Interviewer: What is the target?

Designer: A Tram-like protein from an unclassified Campylobacter, possibly just one domain of it. The binder is a nanobody.

Interviewer: Here are the sequences, each numbered sequentially rather than by an antibody scheme.

Target: MNTLNKGINMLNFTNMNYIDLKAFTKKKTIFCALNSNAFCMSYEGKNRFLQKDGLALLSLQEELYKTFNLKQKLRYFFIKNALCSKAKTILEEKGFICSYVI

Starting nanobody: QVQLVESGGGSVQAGGSLRLSCAASGNIRSFYAMGWFRQGPGKEREGVASIETGDGSTYYTDSVKGRFTISQDNAKNTIYLQMNSLKPEDTAMYFCAGMRPPSGSGRRGLPTFYWGRGTQVTVSS

The predicted pose of the binder on its target:
């Protein structure tokens, strides 16, 4: 089953640098990287990504923007596992472009 | 493993045109997107153009808008870069690239980039 991939401009993903998340979350399955163009978060865990996980992700994103004075308008969320529709909805409402592998 | 092979590079006078091709050994629809990057003398590699392999949406860096056109031919598993009105500053090694979803073997949490070997474009004044 193919992922619906909209808004993927590969030019936005070069030279990305990780943010060390140890001070912000205990979760080992969340990654965050950015460059001058885009802010990228991802989930590489085995469990379904539920609405509560989406809310936690948004809270983390807001904390990172405040802490590091981030300005990127383009925000991406990548996920390998199933993304529940409620989680997808709240992320997209906050401007995330969600992409997943089926 | 998918291999990307560029062709069509060469030398041309300013104002001229070139068409680059990038043939993939596998199905290009396995990529989210494919695109062209370039690296000029003493410069970092920069993005030039991108195409979403699913719906054909295209993106360009500002310095090439209106002059360069990216396209795809799914039957041939090939993308193209038509380069018109070439300028000396377009001189670079041009690389084809494909982008797949994040994998466990690449940089964790980031899309995986596959690169061709490059083809040289030289634009004389």
């Amino acid at each position: 089953m193919n992922t619906l991939n909209k808004g993927i401009n590969m030019l936005n993903f070069t030279n990305m640098n990780y943010i060390d998340l140890k001070a912000f979350t205990k979760k080992k399955t969340i990654f965050c990287a950015l460059n001058s163009n885009a802010f990228c978060m991802s989930y590489e865990g085995k469990n379904r990504f539920l609405q509560k996980d989406g809310l936690a992700l948004l809270s983390l994103q807001e904390e990172l923007y405040k802490t590091f004075n981030l300005k990127q308008k383009l925000r991406y969320f990548f996920i390998k596992n199933a993304l529940c529709s409620k989680a997808k909805t709240i992320l997209e409402e906050k401007g995330f472009i969600c992409s997943y592998v089926i | 493993q998918v291999q990307l092979v560029e062709s069509g590079g060469g030398s041309v006078q300013a104002g001229g045109s070139l068409r680059l091709s990038c043939a993939a050994s596998g199905n290009i629809r396995s990529f989210y997107a494919m695109g062209w990057f370039r690296q000029g003398p003493g410069k970092e590699r920069e993005g030039v153009a991108s195409i979403e392999t699913g719906d054909g949406s295209t993106y360009y860096t500002d310095s090439v808008k209106g002059r360069f056109t990216i396209s795809q031919d799914n039957a041939k598993n090939t993308i193209y870069l038509q380069m018109n009105s070439l300028k000396p500053e377009d001189t670079a090694m041009y690389f084809c690239a494909g982008m797949r979803p994040p994998s466990g073997s690449g940089r964790r949490g980031l899309p995986t980039f596959y690169w061709g070997r490059g083809t040289q474009v030289t634009v004389s004044s």

Where is the site?

Designer: It spans the target's N-terminal stretch, including helical Met10 and Leu11, and strand residues such as Tyr18, Phe31 and Phe78. All the structures and binding effects I describe are computed, not measured. Each design is compared with its parent, the best design so far.

Interviewer: Is predicted binding impaired by S50R+R107G?

Designer: Yes, severely. In the parent, CDR2 Ser50 nestles against the target's Met10 and Leu11, and CDR3 Arg107 lies on target Tyr18. The variant has no reliable pose. Arginine may crowd the first spot, or glycine may give up support at the second.

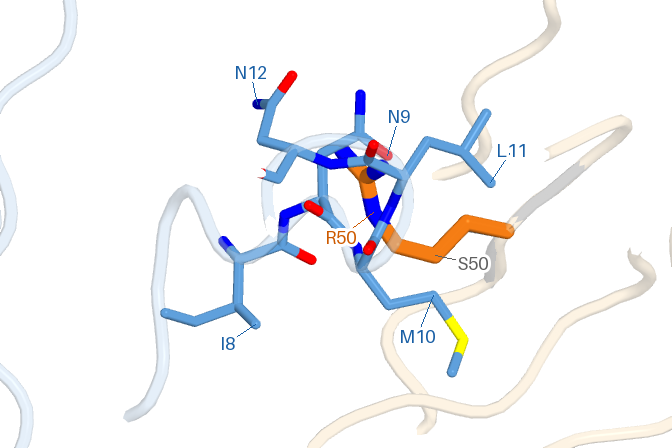
S50R laid onto the parent's pose near target Met10 and Leu11, with the old side chain gray, the new one orange and target residues blue. In every panel, a dashed line is a polar contact in that particular model; the text follows the consensus of the predictions, so the two can differ.

Interviewer: Does E52Q improve the predicted affinity?

Designer: No, it drops. Glu52 in CDR2 hydrogen-bonds to the target backbone at Gly7 and Ile8. Glutamine bonds at Asn5 and Ile8 instead, and the binder's Ser50 and Arg107 lose their bonds to the target backbone. An acid may suit this loop better than an amide.

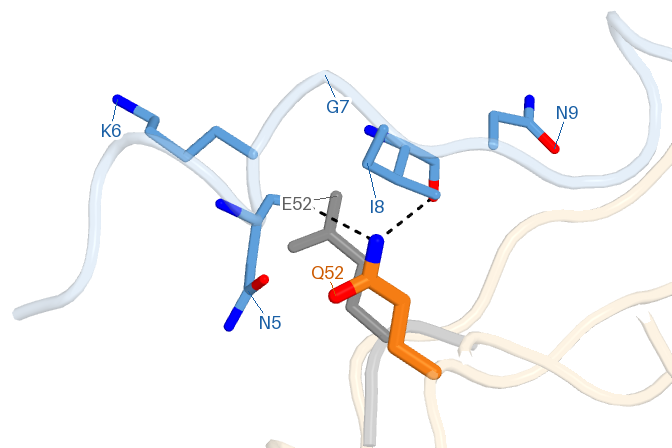
E52Q beside target Asn5, Gly7 and Ile8.

Interviewer: Tell me whether G35D leaves modelled binding better or worse.

Designer: Much worse. The binder's Gly35, in CDR1, only grazes target Met10, and with aspartate no dependable pose emerges. Burying a charge beside that greasy side chain is probably costly.

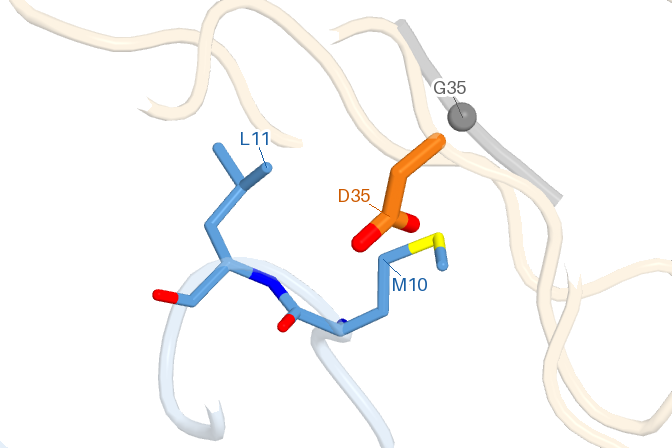
G35D laid onto the parent's pose, by target Met10 and Leu11.

Interviewer: Is the G35F variant predicted to bind more tightly than the parent?

Designer: No, far more weakly, again without a trustworthy pose. Phenylalanine is hydrophobic, so charge cannot be the only difficulty here. Glycine likely leaves room that target Met10 needs.

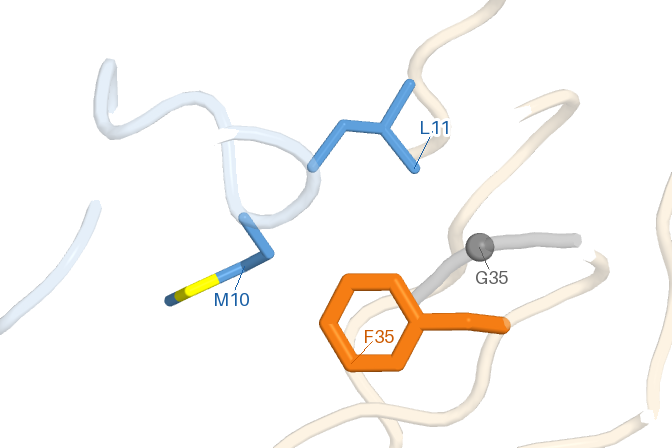
G35F near target Met10 and Leu11.

Interviewer: Does G104Y+R108W+F113M impair computed binding?

Designer: Yes. In CDR3, Trp108 rests on target Tyr18 but lacks arginine's salt bridge to Glu44 and contact with Phe31. Met113 keeps target Met10 but loses Phe13, while Tyr104, like the glycine, merely brushes target Lys80. The pose also shifts, and I cannot single out one substitution.

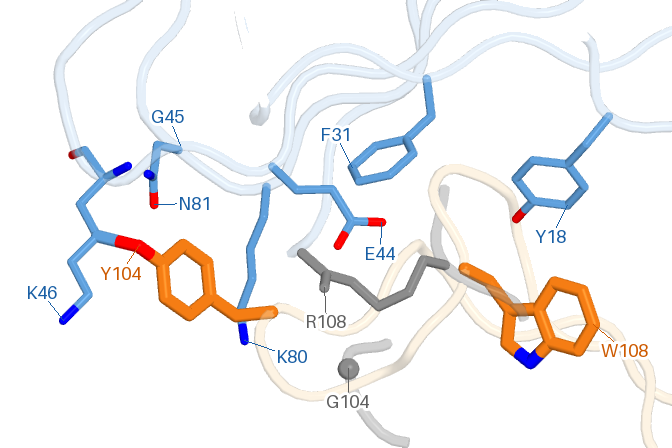
R108W and G104Y with target Tyr18, Phe31, Glu44 and Lys80.

Interviewer: Does predicted affinity rise with Y32R+G35L?

Designer: No, it falls. Arg32 in CDR1 gives up tyrosine's packing on target Thr3 and Phe78, though it adds hydrogen bonds to Asn5 and the Tyr100 backbone. Leu35 reaches target Met10 and Leu11, but framework Phe37 loses Met10. Leucine can evidently fit, perhaps by displacing existing contacts.

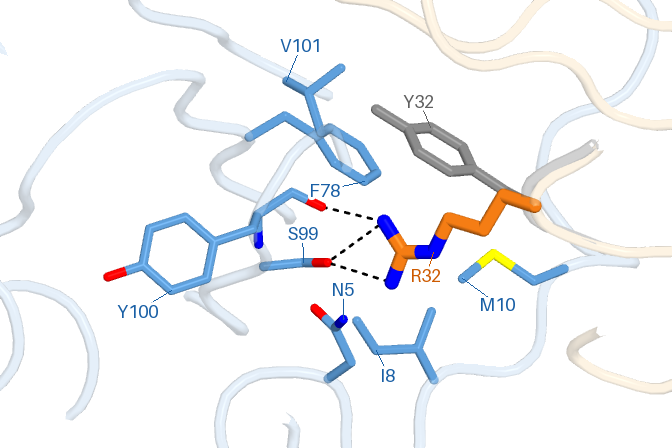
Y32R, with the old binder laid onto the new pose, among target Asn5, Phe78, Ser99 and Tyr100.

Interviewer: Is modelled binding better or worse with G35D+G98S?

Designer: Far worse. Both binder glycines sit at the edge of target Met10, and the variant finds no convincing pose. G35D does this alone, so we learn little about Ser98 except that it offers no rescue.

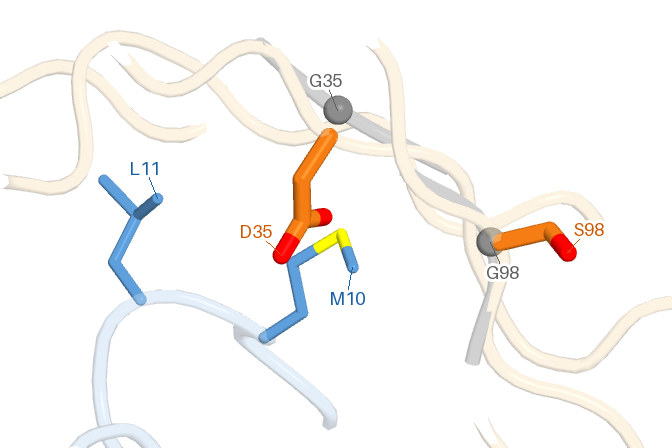
G35D and G98S laid onto the parent's pose, near target Met10 and Leu11.

Interviewer: Is the P101L variant expected to bind more tightly?

Designer: Yes, it is. Pro101 in CDR3 touches target Val101, whereas leucine lies against Asn5 and Ile8. The binder's Tyr32 also leaves target Thr3 and Phe78 to hydrogen-bond with the Gly7 and Ile8 backbone. A longer hydrophobic side chain may hold the target's N-terminal stretch better. This becomes the parent.

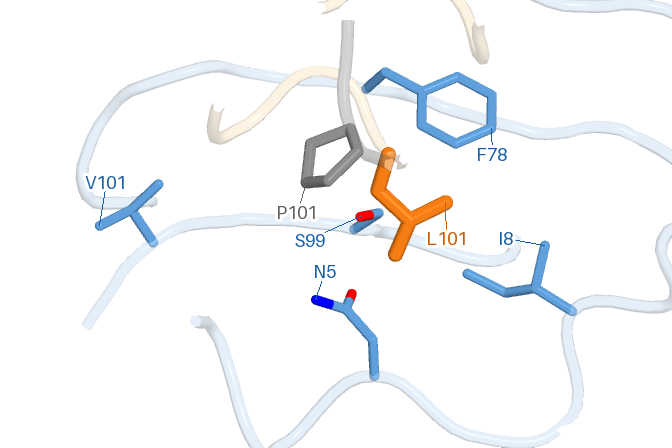
P101L among target Asn5, Ile8 and Val101.

Interviewer: Is predicted binding impaired by G106A+R108S?

Designer: Not at all; it's enhanced. Ala106 keeps glycine's backbone bond to target Lys80. Ser108 only skims the target, where arginine leans on Tyr18 and Phe31. Meanwhile the binder's Gly104 gains a backbone-to-backbone hydrogen bond with Lys80, so CDR3 may be seated better. Both substitutions carry forward.

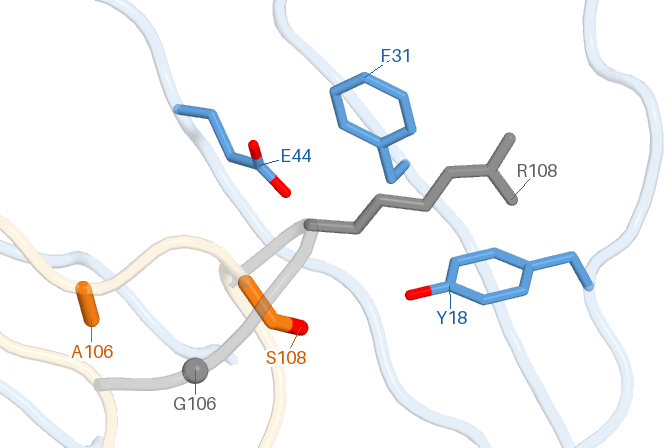
R108S and G106A with target Tyr18, Phe31 and Glu44.

Interviewer: Does R29S improve the computed affinity?

Designer: No, it holds about steady. Arg29 in CDR1 has no lasting contact, and serine scarcely reaches target Met1, so little is at stake. The parent stays.

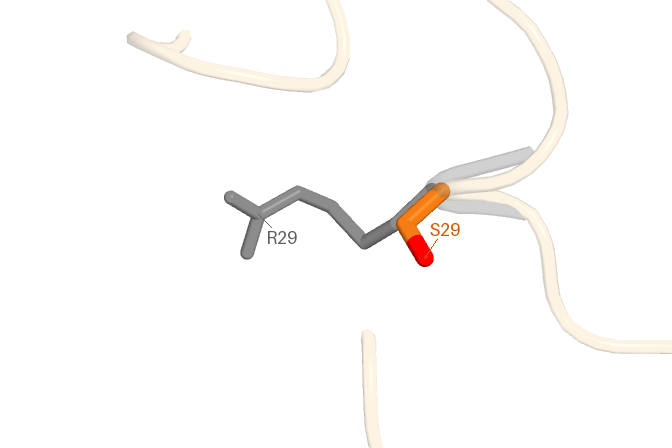
R29S, with no target residue close enough to be drawn.

Interviewer: Tell me whether Y32L+R100L+P111L is predicted to bind better or worse.

Designer: Much worse. Leu32 moves to target Thr3 and Phe78, without tyrosine's bonds to the Gly7 and Ile8 backbone. Binder position 100 has no steady contact either way, and Leu111 touches target Phe13 and Phe78 as proline does. Leu101's grip on target Asn5 and Ile8 and Gly104's bond to Lys80 both vanish. The blame cannot be apportioned.

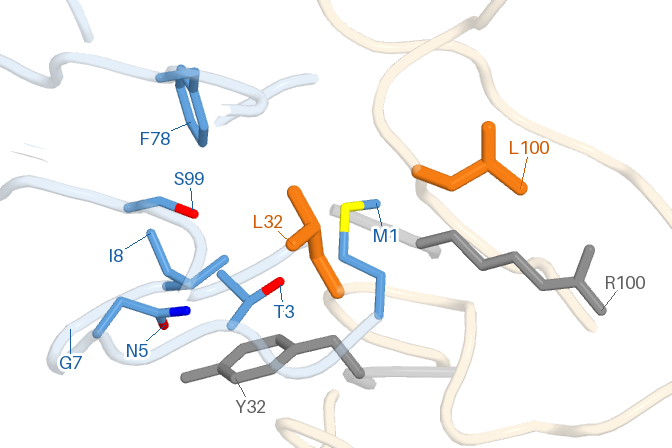
Y32L and R100L with target Thr3, Gly7, Ile8 and Phe78.

Interviewer: Does the S103W variant bind more tightly in the model?

Designer: No, much more weakly. Ser103 in CDR3 is just within reach of target Lys80 and Val101. Tryptophan spreads over Asn2, Asn5 and Val101, but the binder's Gly104 loses its bond to Lys80. The bulky ring may pull the loop out of place.

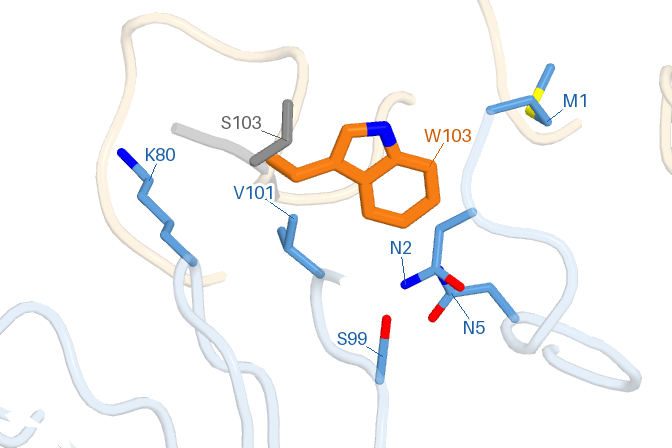
S103W among target Asn2, Asn5, Lys80 and Val101.

Interviewer: Does G104N impair predicted binding?

Designer: Yes. Glycine's backbone bond to target Lys80 disappears, and asparagine finds no stable partner. The binder's Leu110 also leaves target Phe78, though Ser103 gains a bond to Asn5. Glycine may permit a backbone shape that larger residues adopt less readily.

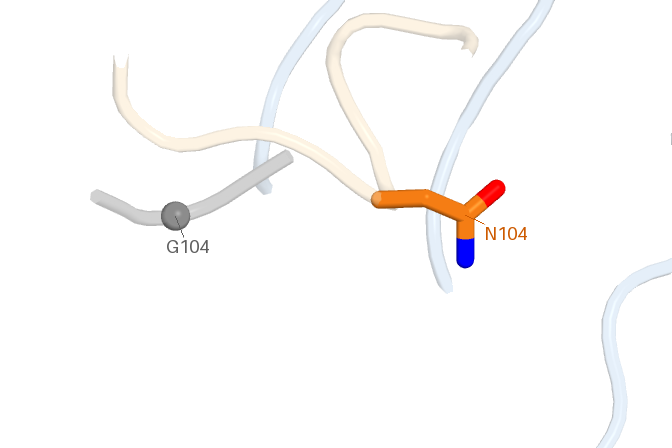
G104N, with the old binder laid onto the new pose and no target residue close enough to be drawn.

Interviewer: Does R29S+E52D+T112Q raise the expected affinity?

Designer: Yes, it improves. Ser29 now rests on target Met1. Asp52 sits against Gly7 and bonds to the Ile8 backbone, where glutamate bonds to Gly7. Gln112 lightly touches target Tyr18, which threonine does not, and the binder's Tyr32 moves onto Asn2 and Leu4. R29S alone is about neutral, so the gain probably involves the others, perhaps the shorter acid. All three enter the parent.

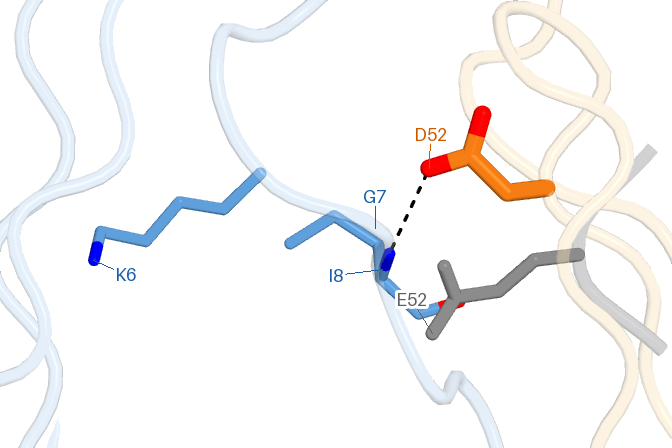
E52D beside target Lys6, Gly7 and Ile8.

Interviewer: Does G109Y leave computed binding better or worse?

Designer: Far worse. Gly109 in CDR3 hardly meets the target, while tyrosine reaches its Tyr43, Glu44, Lys80 and Val101. But the binder's Tyr32 loses target Asn2, and Leu101 loses Leu4. Making room for the ring seems to disturb more valuable contacts.

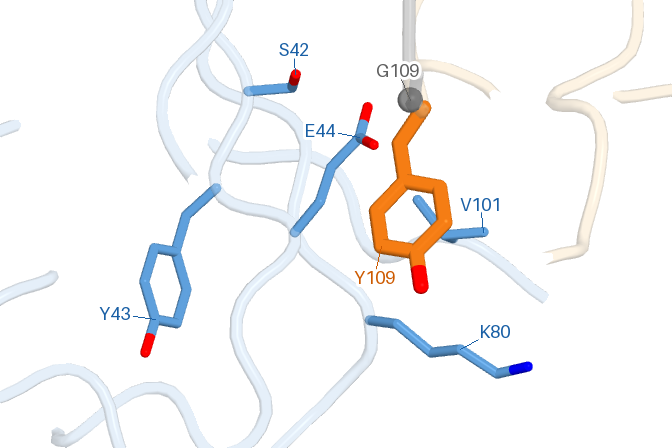
G109Y among target Tyr43, Glu44, Lys80 and Val101.

Interviewer: Is the P111I variant predicted to bind more tightly?

Designer: No, far more weakly. The binder's Pro111 sits against target Phe13 and Phe78, with its backbone bonded to Tyr18. Isoleucine keeps only Phe78. Proline's ring probably sets the loop's shape, which would also fit the setback in the design containing P111L.

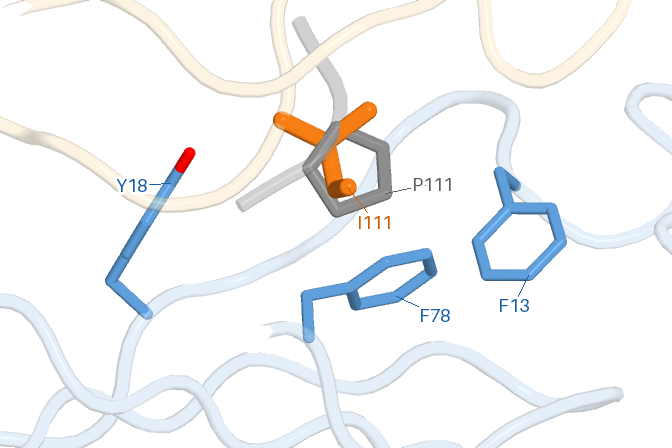
P111I with target Phe13, Tyr18 and Phe78.

Interviewer: Is modelled binding impaired by S30E+Y32S?

Designer: Yes, heavily. In CDR1, Ser30's backbone bonds to target Asn2, and Tyr32 covers Asn2 and Leu4. Neither replacement holds a contact. Losing the aromatic ring is a plausible cause, but the glutamate may contribute.

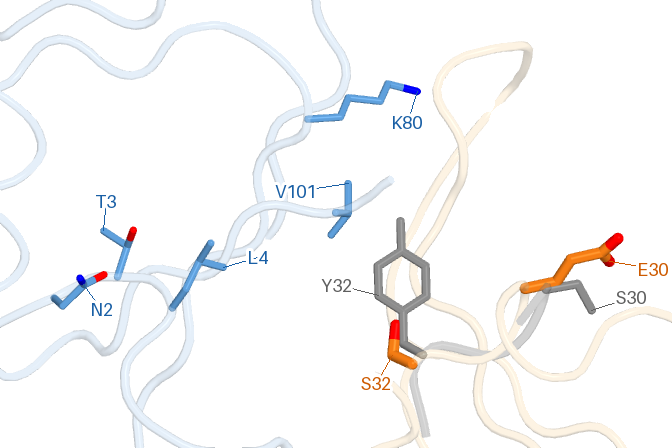
Y32S and S30E near target Asn2, Thr3 and Leu4.

Interviewer: Does D55V+L110I improve the predicted affinity?

Designer: No, it drops sharply. Asp55 in CDR2 has only a glancing contact with target Lys6 and Gly7, and valine has none that lasts. Leu110 fits among target Tyr18, Phe31, Cys32, Cys40, Met41 and Ser42, while isoleucine reaches just Tyr18 and Ala33. Branching nearer the backbone may spoil that fit, though the valine could matter too.

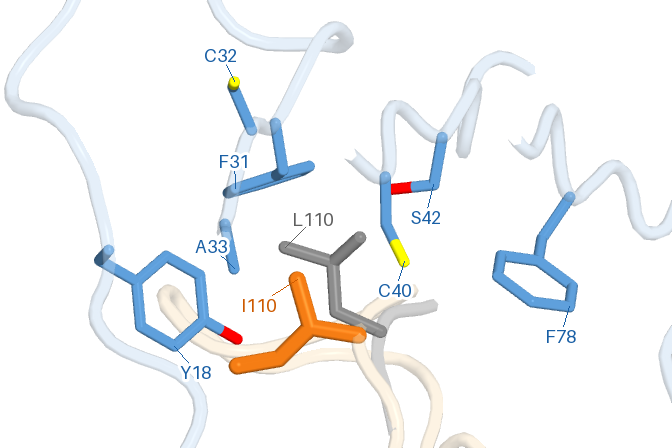
L110I with target Tyr18, Phe31, Ala33, Cys40 and Ser42.

Interviewer: Which design is best overall?

Designer: The one with R29S+E52D+P101L+G106A+R108S+T112Q. It is predicted to bind far better than the start, with a confidently modelled interface.

Its sequence is: QVQLVESGGGSVQAGGSLRLSCAASGNISSFYAMGWFRQGPGKEREGVASIDTGDGSTYYTDSVKGRFTISQDNAKNTIYLQMNSLKPEDTAMYFCAGMRLPSGSARSGLPQFYWGRGTQVTVSS

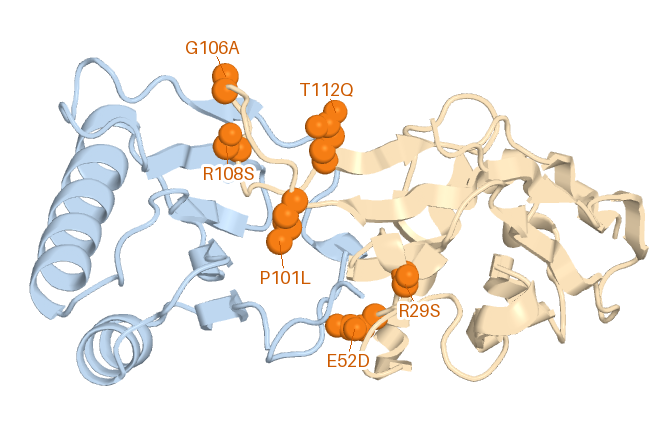
The final complex, target pale blue and binder pale orange, with side chains that differ from the start as orange spheres.

Interviewer: So what does this target want from a binder?

Designer: The predictions favor hydrophobic cover for target Met10, Leu11 and Phe13, shared among the binder's Ala33, Phe37, Met99 and Phe113, with small residues at 35 and 50 leaving room. Along the target's N-terminal stretch, they favor aromatic Tyr32 and Tyr59, Leu101, and an acid at 52, which is aspartate in the best design. Against the target's strands, they favor Leu110 and Pro111, with small residues at 103, 104, 108 and 109 letting CDR3 settle near target Glu44 and Lys80.

They argue against charge or a large ring at binder position 35, bulk at those small CDR3 positions, and assuming one hydrophobic residue can stand in for another. A bigger side chain can touch more of this target and still lower the predicted affinity.